# Fitting an antibody to the surface of a HicA toxin

The surface this antibody covers runs from the acidic end of one helix, through a short turn, and into another helix studded with lysines. A neighboring loop and an isoleucine from a third helix complete the patch. It belongs to a bacterial HicA family toxin from a type II toxin-antitoxin system.

Target sequence: MNLPRDIDFSELIKKLKKIGYMIDRQKGSHIRLKTEINGEHHITVPAPAHDPIKIGTLNNIILDVSEHMGISKKEMIYKLFD

Starting antibody variable domains: VH: EVQLVESGGGLVQPGGSLRLSCATSGYTEGFYVIHWVRQAPGKGLEWVASIYSSSGTTNYNQRFKGRFTISLDKSKRTAYLQMNSLRAEDTAVYYCASGYNAVLQYWGQGTLVTVSS VL: DIQMTQSPSSLSASVGDRVTITCRASQSISGFVRILLHWYQQKPGKAPKVLISYVDNLQSGVPSRFSGSGSGTDFTLTISSLQPEDFATYYCQHMYNRRITFGQGTKVEIK

In silico complex, binder last:
């Protein structure tokens, strides 16, 4: 498991857009993204006020994305950050 | 080697409840997904529910309208299917299965549930 | 949800025949990395077993006479030379939005 340690909000959003997520609507202090790939799925990313993103939060986001896309978390990490 | 063993099937009257168990062993990773799949006599396979052990996320076939609940006890490595308000059409062999990327690689032997007056 | 319709629902064939089973999705199937479309074999009284994953990826220990293909809405399982042990029911399966759908099955009987 090789999660990046100092990823910022903008970097994560950029990576998620590459795999088919789009900014959907504001959600208070968080940004909501949506994908239609493999069915509709929504995720929420913390606003950039406290960059870098905490590792536990990053892990939960990546796990949720990987489970939706039907690949392992390990494979998702490679796809996003390699 | 991954193994899945179902238990808890039997005869139950319409309107009754039953809890099935799926004991799992042999996983080398800290992540697994457990599915329940049923098969009525002479009929095809029908997916019932899934649970992801890492996230706890559950997904259900909407046909059952909340009558069935999947859960997981990680300490016992056992998944459960709670079935309520049972009907005659719920009579089936219930399999648990496990896999990666929705490939149901491993299957138990199945447990028979008969709903009859 | 995406419906999976298999054709034919049953067939009879002789040993050595080429057998083709089709699975049609109610809408076009695509995946993130790979198409989540799989084929299972089930013999009477037994649990199913996976034959082919991701459209065309033959599982370990499965004879090379089995193959899969397809894209979009149309997918096929082919047995190039039917053997007596291939008497079984075959299912396609897809996952969409974390929900699993099986085709209704195709029963293959040996003449």
């Amino acid at each position: 498991m090789n999660l990046p340690r100092d990823i910022d909000f903008s970097e994560l959003i950029k990576k998620l857009k590459k795999i088919g997520y789009m900014i959907d609507r504001q959600k208070g202090s968080h940004i909501r993204l949506k994908t239609e790939i493999n069915g509709e799925h929504h995720i929420t990313v913390p606003a950039p006020a406290h960059d870098p993103i905490k590792i536990g939060t990053l892990n939960n986001i990546i796990l949720d994305v990987s489970e939706h896309m039907g690949i392992s978390k390990k494979e998702m990490i490679y796809k996003l950050f390699d | 080697e991954v193994q899945l063993v179902e238990s808890g099937g039997g005869l139950v009257q319409p309107g009754g409840s039953l809890r099935l168990s799926c004991a799992t062993s042999g996983y080398t990773e800290g992540f697994y997904v457990i599915h329940w799949v049923r098969q009525a006599p002479g009929k095809g396979l029908e997916w019932v529910a899934s649970i992801y052990s890492s996230s706890g996320t559950t997904n259900y076939n909407q046909r059952f309208k909340g009558r069935f609940t999947i859960s997981l006890d990680k300490s016992k490595r056992t998944a459960y299917l709670q079935m309520n308000s049972l009907r005659a059409e719920d009579t089936a062999v219930y399999y648990c299965a496990s896999g990666y990327n929705a490939v149901l690689q491993y299957w138990g032997q199945g447990t028979l549930v008969t709903v009859s007056s | 949800d995406i419906q999976m319709t298999q054709s034919p629902s049953s067939l009879s064939a002789s040993v050595g025949d080429r057998v083709t089973i089709t699975c049609r999705a109610s809408q076009s199937i695509s995946g993130f990395v790979r198409i989540l479309l799989h084929w299972y074999q089930q013999k009477p009284g037994k649990a199913p077993k996976v034959l082919i994953s991701y459209v065309d990826n033959l599982q370990s220990g499965v004879p090379s006479r089995f193959s899969g293909s397809g894209s979009g809405t149309d997918f096929t399982l082919t047995i190039s030379s039917l053997q007596p042990e291939d008497f079984a029911t075959y299912y396609c399966q897809h996952m969409y939005n974390r929900r699993i759908t099986f085709g209704q099955g195709t029963k293959v009987e040996i003449k």

The structures and every effect on binding described here come from computation rather than experiment. Residues are numbered sequentially along each chain, not by an antibody scheme. Each variant is built on, and compared with, the baseline: the best design so far.

## Light-chain CDR3 and CDR1, heavy-chain CDR3

Tyrosine in place of light-chain Arg98 ranks far lower. The arginine forms salt bridges with target Asp64 and Glu67, hydrogen-bonds to the Asp64 backbone, and lies against Glu67 and His68. The variant cannot be placed reliably on the target, so its contacts are unknown. A rigid, neutral ring probably suits this acidic patch less well than a flexible cation.

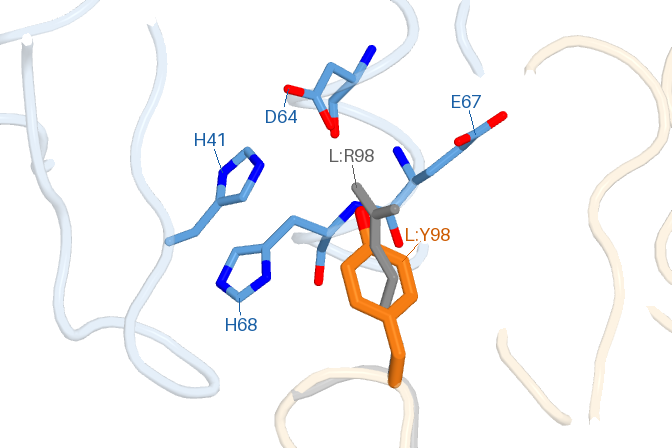
Tyrosine (orange) in place of light-chain Arg98 (gray), overlaid on the earlier pose, with target Asp64, Glu67 and His68 (blue). Throughout, dashed lines are the polar contacts of just the one model drawn; some don't hold up in repeat predictions, and the text doesn't count them.

Valine in place of heavy-chain Tyr100 leaves the ranking about level, so the baseline stays. Tyrosine only grazes target Ser72, and valine's closer fit there brings no evident benefit.

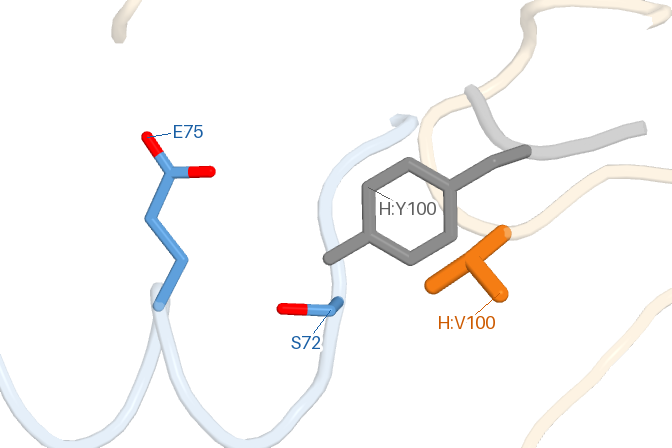
Valine in place of heavy-chain Tyr100, with target Ser72 and Glu75.

Leucine in place of light-chain Phe32 underperforms badly in silico. The phenylalanine rests on target Ile19, Met69, Met76 and Lys79, a largely hydrophobic group. The leucine variant has no dependable modelled position, which leaves the cause uncertain.

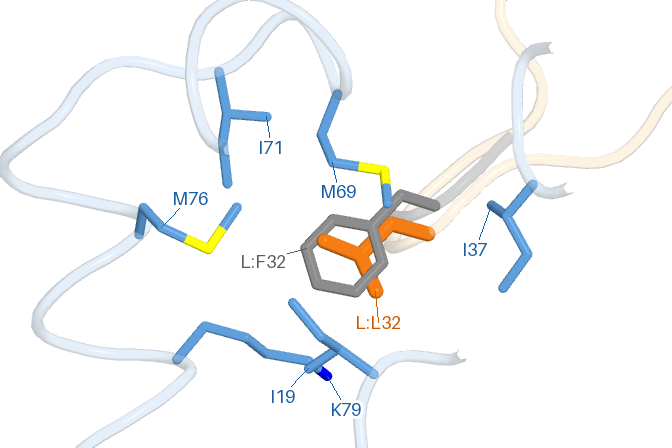
Leucine in place of light-chain Phe32, with target Ile19, Met69, Met76 and Lys79.

With arginine in place of heavy-chain Tyr100, the modelled interaction is essentially unchanged. The faint touch on target Ser72 gives way to no lasting contact, and heavy-chain Ser55 loses its hydrogen bond to target Glu67. The starting design remains the baseline.

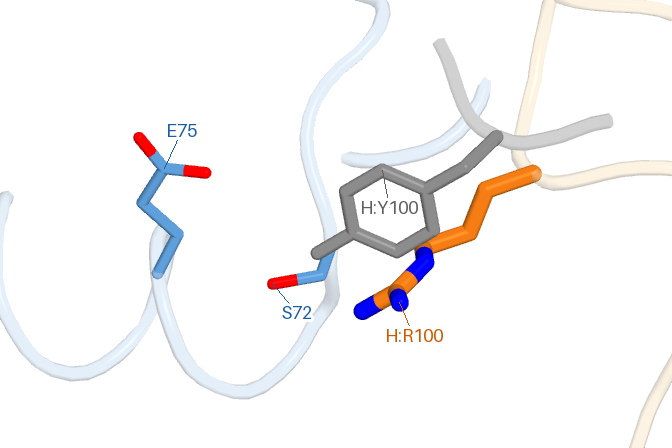
Arginine in place of heavy-chain Tyr100, with target Ser72 and Glu75.

## The acidic helix and the patch around target Ile19

Arginine in place of heavy-chain Thr57 ranks higher and becomes the baseline. Threonine scarcely reaches target Glu67, whereas arginine forms salt bridges with it and with Asp64. Longer reach and complementary charge likely explain the gain. The light chain adjusts too: its Arg98 gives up the bridge to target Glu67, while its Phe32 and Val33 pick up target Gly20 and Ile19, respectively.

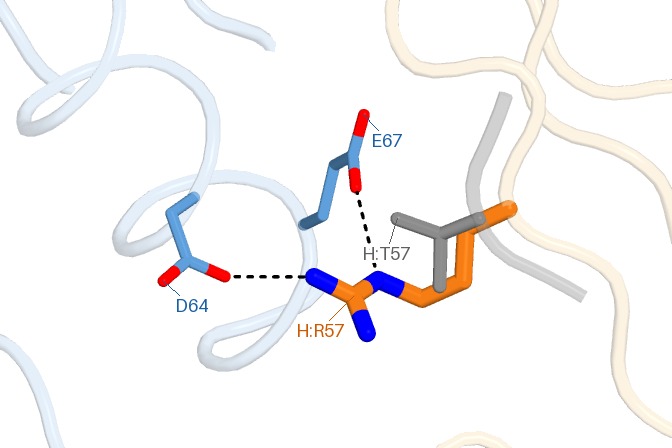
Arginine in place of heavy-chain Thr57, with target Asp64 and Glu67.

Alanine in place of light-chain Phe32 is computed to be favorable and is carried forward. In the preceding baseline, the ring touches target Ile19, Gly20 and Ile37. Alanine keeps only Ile19, and light-chain Arg34 stops packing against target Glu75. These losses do not explain the improvement, but a large side chain appears unnecessary in this setting.

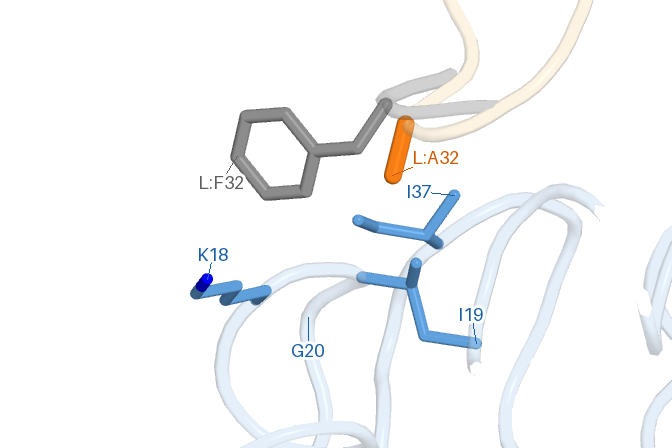
Alanine in place of light-chain Phe32, with target Ile19, Gly20 and Ile37.

## The turn between the helices and light-chain CDR1

Glutamate in place of heavy-chain Tyr100 is computed to be neutral. Where tyrosine brushes target Ser72, glutamate packs against it and forms a hydrogen bond. Heavy-chain Asn101 gains contact with target Gly70 and hydrogen bonds to the backbone of target Ser66 and Ile71. Meanwhile, heavy-chain Ala102 loses its packing against target Gly70, as does light-chain Leu36 against target Met69. New hydrogen bonds need not pay off, since polar groups must give up water to make them.

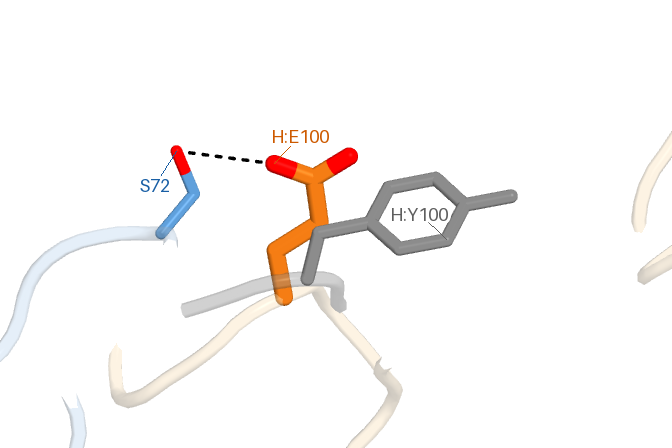
Glutamate in place of heavy-chain Tyr100, with target Ser72.

Threonine in place of light-chain Leu36 ranks alongside the baseline. Leucine touches target Met69 and Gly70, while the shorter threonine reaches only Gly70, and heavy-chain Phe31 gains contact with target Glu67. The Met69 contact seems dispensable, though leucine stays.

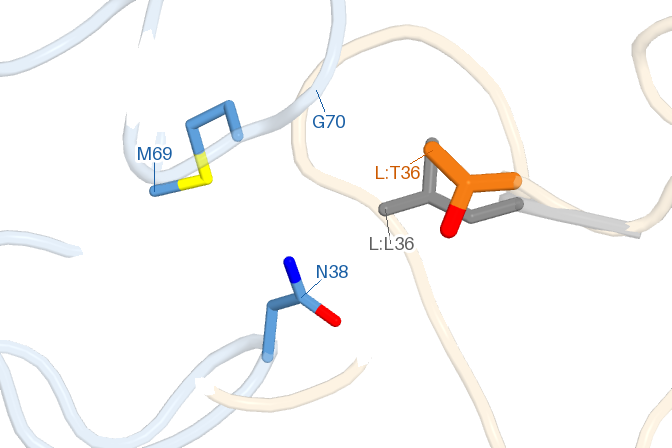
Threonine in place of light-chain Leu36, with target Asn38, Met69 and Gly70.

Leucine in place of light-chain Ala32 performs about equally in silico, so alanine remains. Either residue sits against target Ile19, although the variant brings light-chain Arg34 near the similarly charged target Lys79. The same leucine fares far worse in the starting design, suggesting that its effect depends on the rest of the interface, which now includes heavy-chain Arg57.

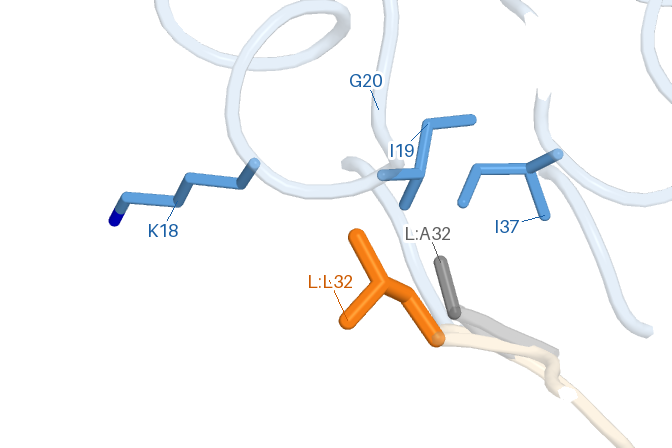
Leucine in place of light-chain Ala32, with target Ile19, Gly20 and Ile37.

## Heavy-chain CDR2 and CDR1

With isoleucine in place of heavy-chain Tyr52, the modelled interaction gets much weaker. Both residues pack against target Glu67, but the variant loses the hydrogen bond from heavy-chain Ser55 to that glutamate. A new salt bridge between heavy-chain Glu29 and target Lys74 does not compensate. The Ser55 bond also disappears, harmlessly, with arginine at heavy-chain position 100, so the likelier cause is the exchange of a flat ring for a branched side chain.

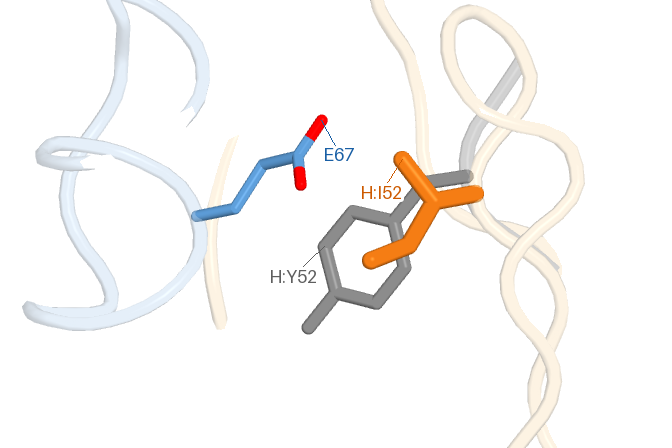
Isoleucine in place of heavy-chain Tyr52, with target Glu67.

Aspartate in place of heavy-chain Phe31 makes the antibody more likely to bind, by the model, and joins the baseline. Phenylalanine leans on target Leu63 and Lys73, and aspartate trades that packing for a salt bridge to Lys73. Pairing with the lysine's charge appears to be worth more than covering it with a ring.

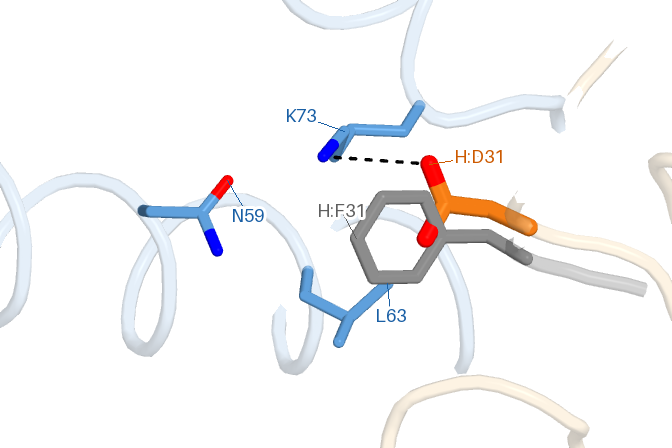
Aspartate in place of heavy-chain Phe31, with target Leu63 and Lys73.

## The lysine-rich helix and heavy-chain CDR3

Lysine in place of light-chain Arg34 makes little difference to the ranking. Each packs against target Ile71 and forms a salt bridge with target Glu75, as befits long, positively charged side chains. Arginine stays.

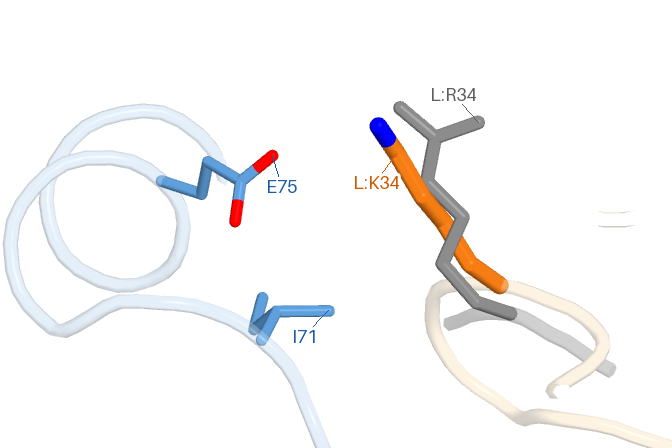
Lysine in place of light-chain Arg34, with target Ile71 and Glu75.

Glutamate in place of heavy-chain Tyr100, now on the baseline carrying heavy-chain Asp31, again ranks about the same. Tyrosine skims target Ile71 and Ser72, while glutamate settles against Ser72, this time without a hydrogen bond. The position seems largely indifferent to charge and size.

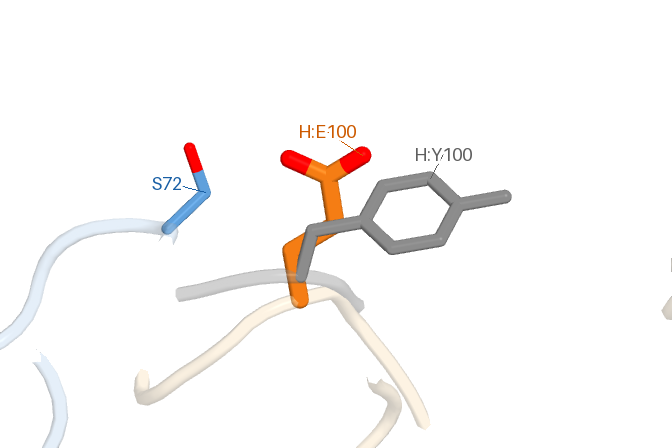
Glutamate in place of heavy-chain Tyr100, with target Ser72.

Leucine in place of heavy-chain Val103 is computed to be strongly unfavorable. Neither residue makes sustained contact with the target, yet the interface shifts. Heavy-chain Asp31 loses its salt bridge to target Lys73, light-chain Arg34 leaves target Ile71, and light-chain Tyr54 loses its hydrogen bond to target Gly70. In exchange, heavy-chain Tyr100 gains a backbone hydrogen bond with target Ser72, and light-chain Ala32 meets target Met69. The valine may support a loop shape that positions other residues.

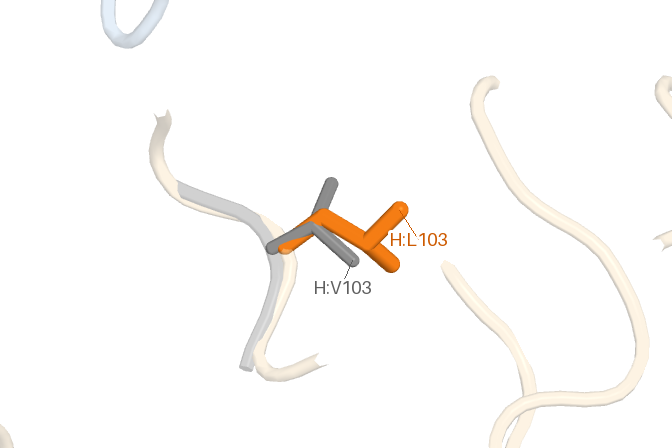
Leucine in place of heavy-chain Val103, with no target residue near enough to show.

## Across the light-chain loops

Lysine in place of light-chain Arg98 is about as likely to bind, by the model, and is not adopted. In this baseline, arginine hydrogen-bonds to target His41 and the Asp64 backbone, and forms salt bridges with target Asp64 and, once more, Glu67. Lysine retains only the packing against target Glu67 and His68. Set beside the tyrosine result, this suggests that a flexible cation matters more than those particular bonds, at least with heavy-chain Arg57 present.

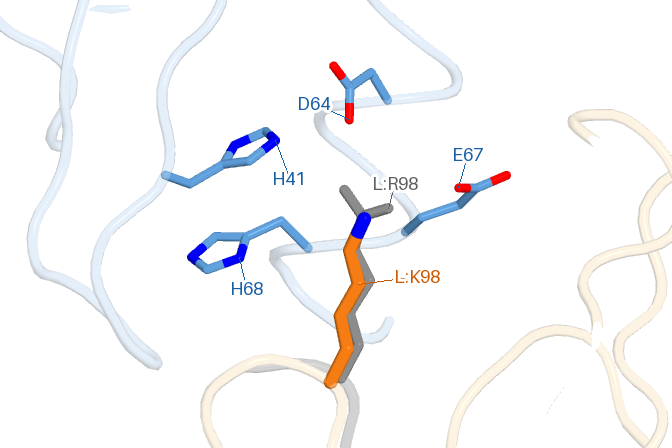
Lysine in place of light-chain Arg98, with target His41, Asp64, Glu67 and His68.

Leucine in place of light-chain Tyr54 ranks lower. Tyrosine hydrogen-bonds to the backbone of target Gly70 and rests against target Ile71. Leucine, shorter and lacking a hydroxyl, holds on to neither, which plausibly accounts for the drop. Light-chain Arg98 also loses its salt bridge to target Glu67.

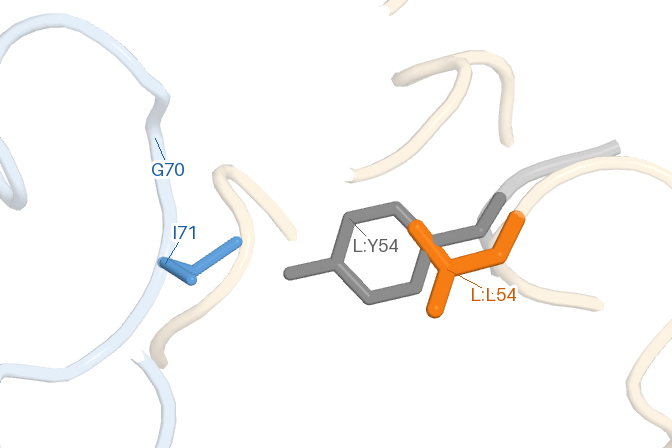
Leucine in place of light-chain Tyr54, with target Gly70 and Ile71.

Isoleucine in place of light-chain Tyr96 roughly matches the baseline in silico. Both cover target Asn38 and Gly39, so the ring appears optional here. The hydrogen bond from light-chain Arg98 to target His41 disappears at no evident cost.

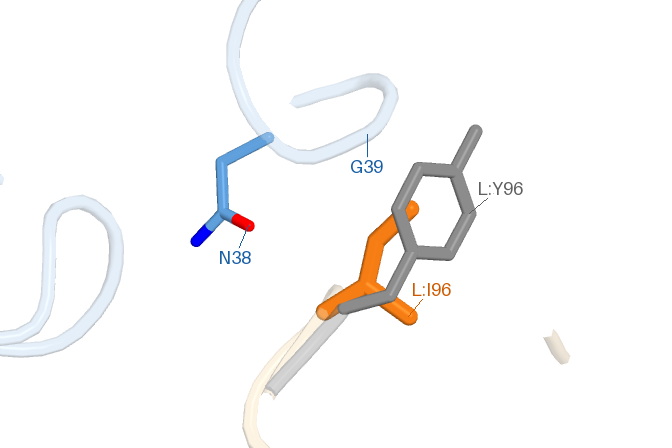
Isoleucine in place of light-chain Tyr96, with target Asn38 and Gly39.

With glutamate in place of light-chain Arg34, the modelled interaction holds about steady. Reversing the charge removes the salt bridge to target Glu75 but preserves packing against target Ile71, and light-chain Val33 gains contact with target Met69. That bridge probably contributes little overall.

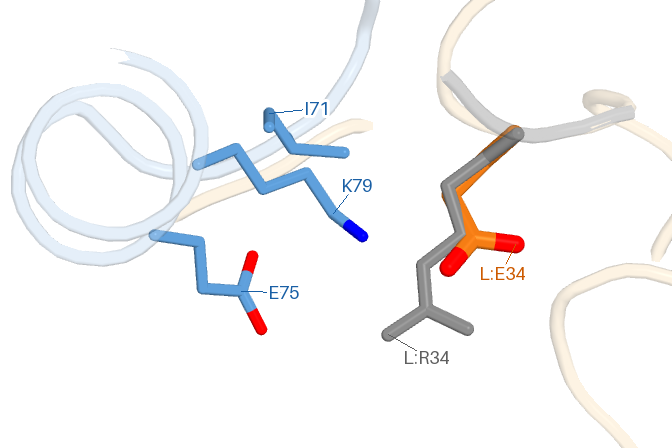
Glutamate in place of light-chain Arg34, with target Ile71, Glu75 and Lys79.

## The whole interface

The best design carries arginine in place of heavy-chain Thr57, aspartate in place of heavy-chain Phe31, and alanine in place of light-chain Phe32. It ranks far higher than the starting antibody, and its interface is predicted with confidence.

Final sequences: VH: EVQLVESGGGLVQPGGSLRLSCATSGYTEGDYVIHWVRQAPGKGLEWVASIYSSSGRTNYNQRFKGRFTISLDKSKRTAYLQMNSLRAEDTAVYYCASGYNAVLQYWGQGTLVTVSS VL: DIQMTQSPSSLSASVGDRVTITCRASQSISGAVRILLHWYQQKPGKAPKVLISYVDNLQSGVPSRFSGSGSGTDFTLTISSLQPEDFATYYCQHMYNRRITFGQGTKVEIK

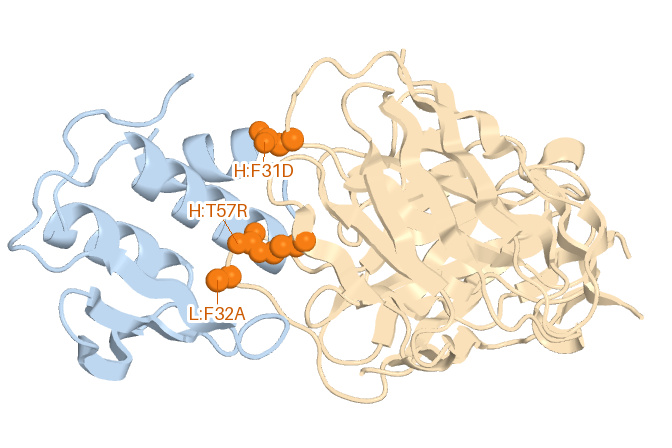
The final complex, with the target pale blue, the antibody pale orange, and the substituted side chains as orange spheres.

The predictions favor a binder that answers the charges on both helices. Target Asp64 and Glu67 suit arginine at heavy-chain position 57 and arginine or lysine at light-chain position 98, with the ring of heavy-chain Tyr52 against Glu67. Target Lys73 suits aspartate at heavy-chain position 31.

Backbone hydrogen bonds complete the modelled fit: light-chain Tyr54 and heavy-chain Ala102 engage target Gly70, while light-chain Asn97 engages target Asn38. Beside target Ile19, a small alanine is enough at light-chain position 32. Heavy-chain position 100 and light-chain positions 34, 36 and 96 tolerate the alternatives tried.

The predictions argue against tyrosine at light-chain position 98, against exchanging heavy-chain Tyr52 or light-chain Tyr54 for branched aliphatic residues, and against enlarging heavy-chain Val103 to leucine, even though that residue makes no lasting contact with the target.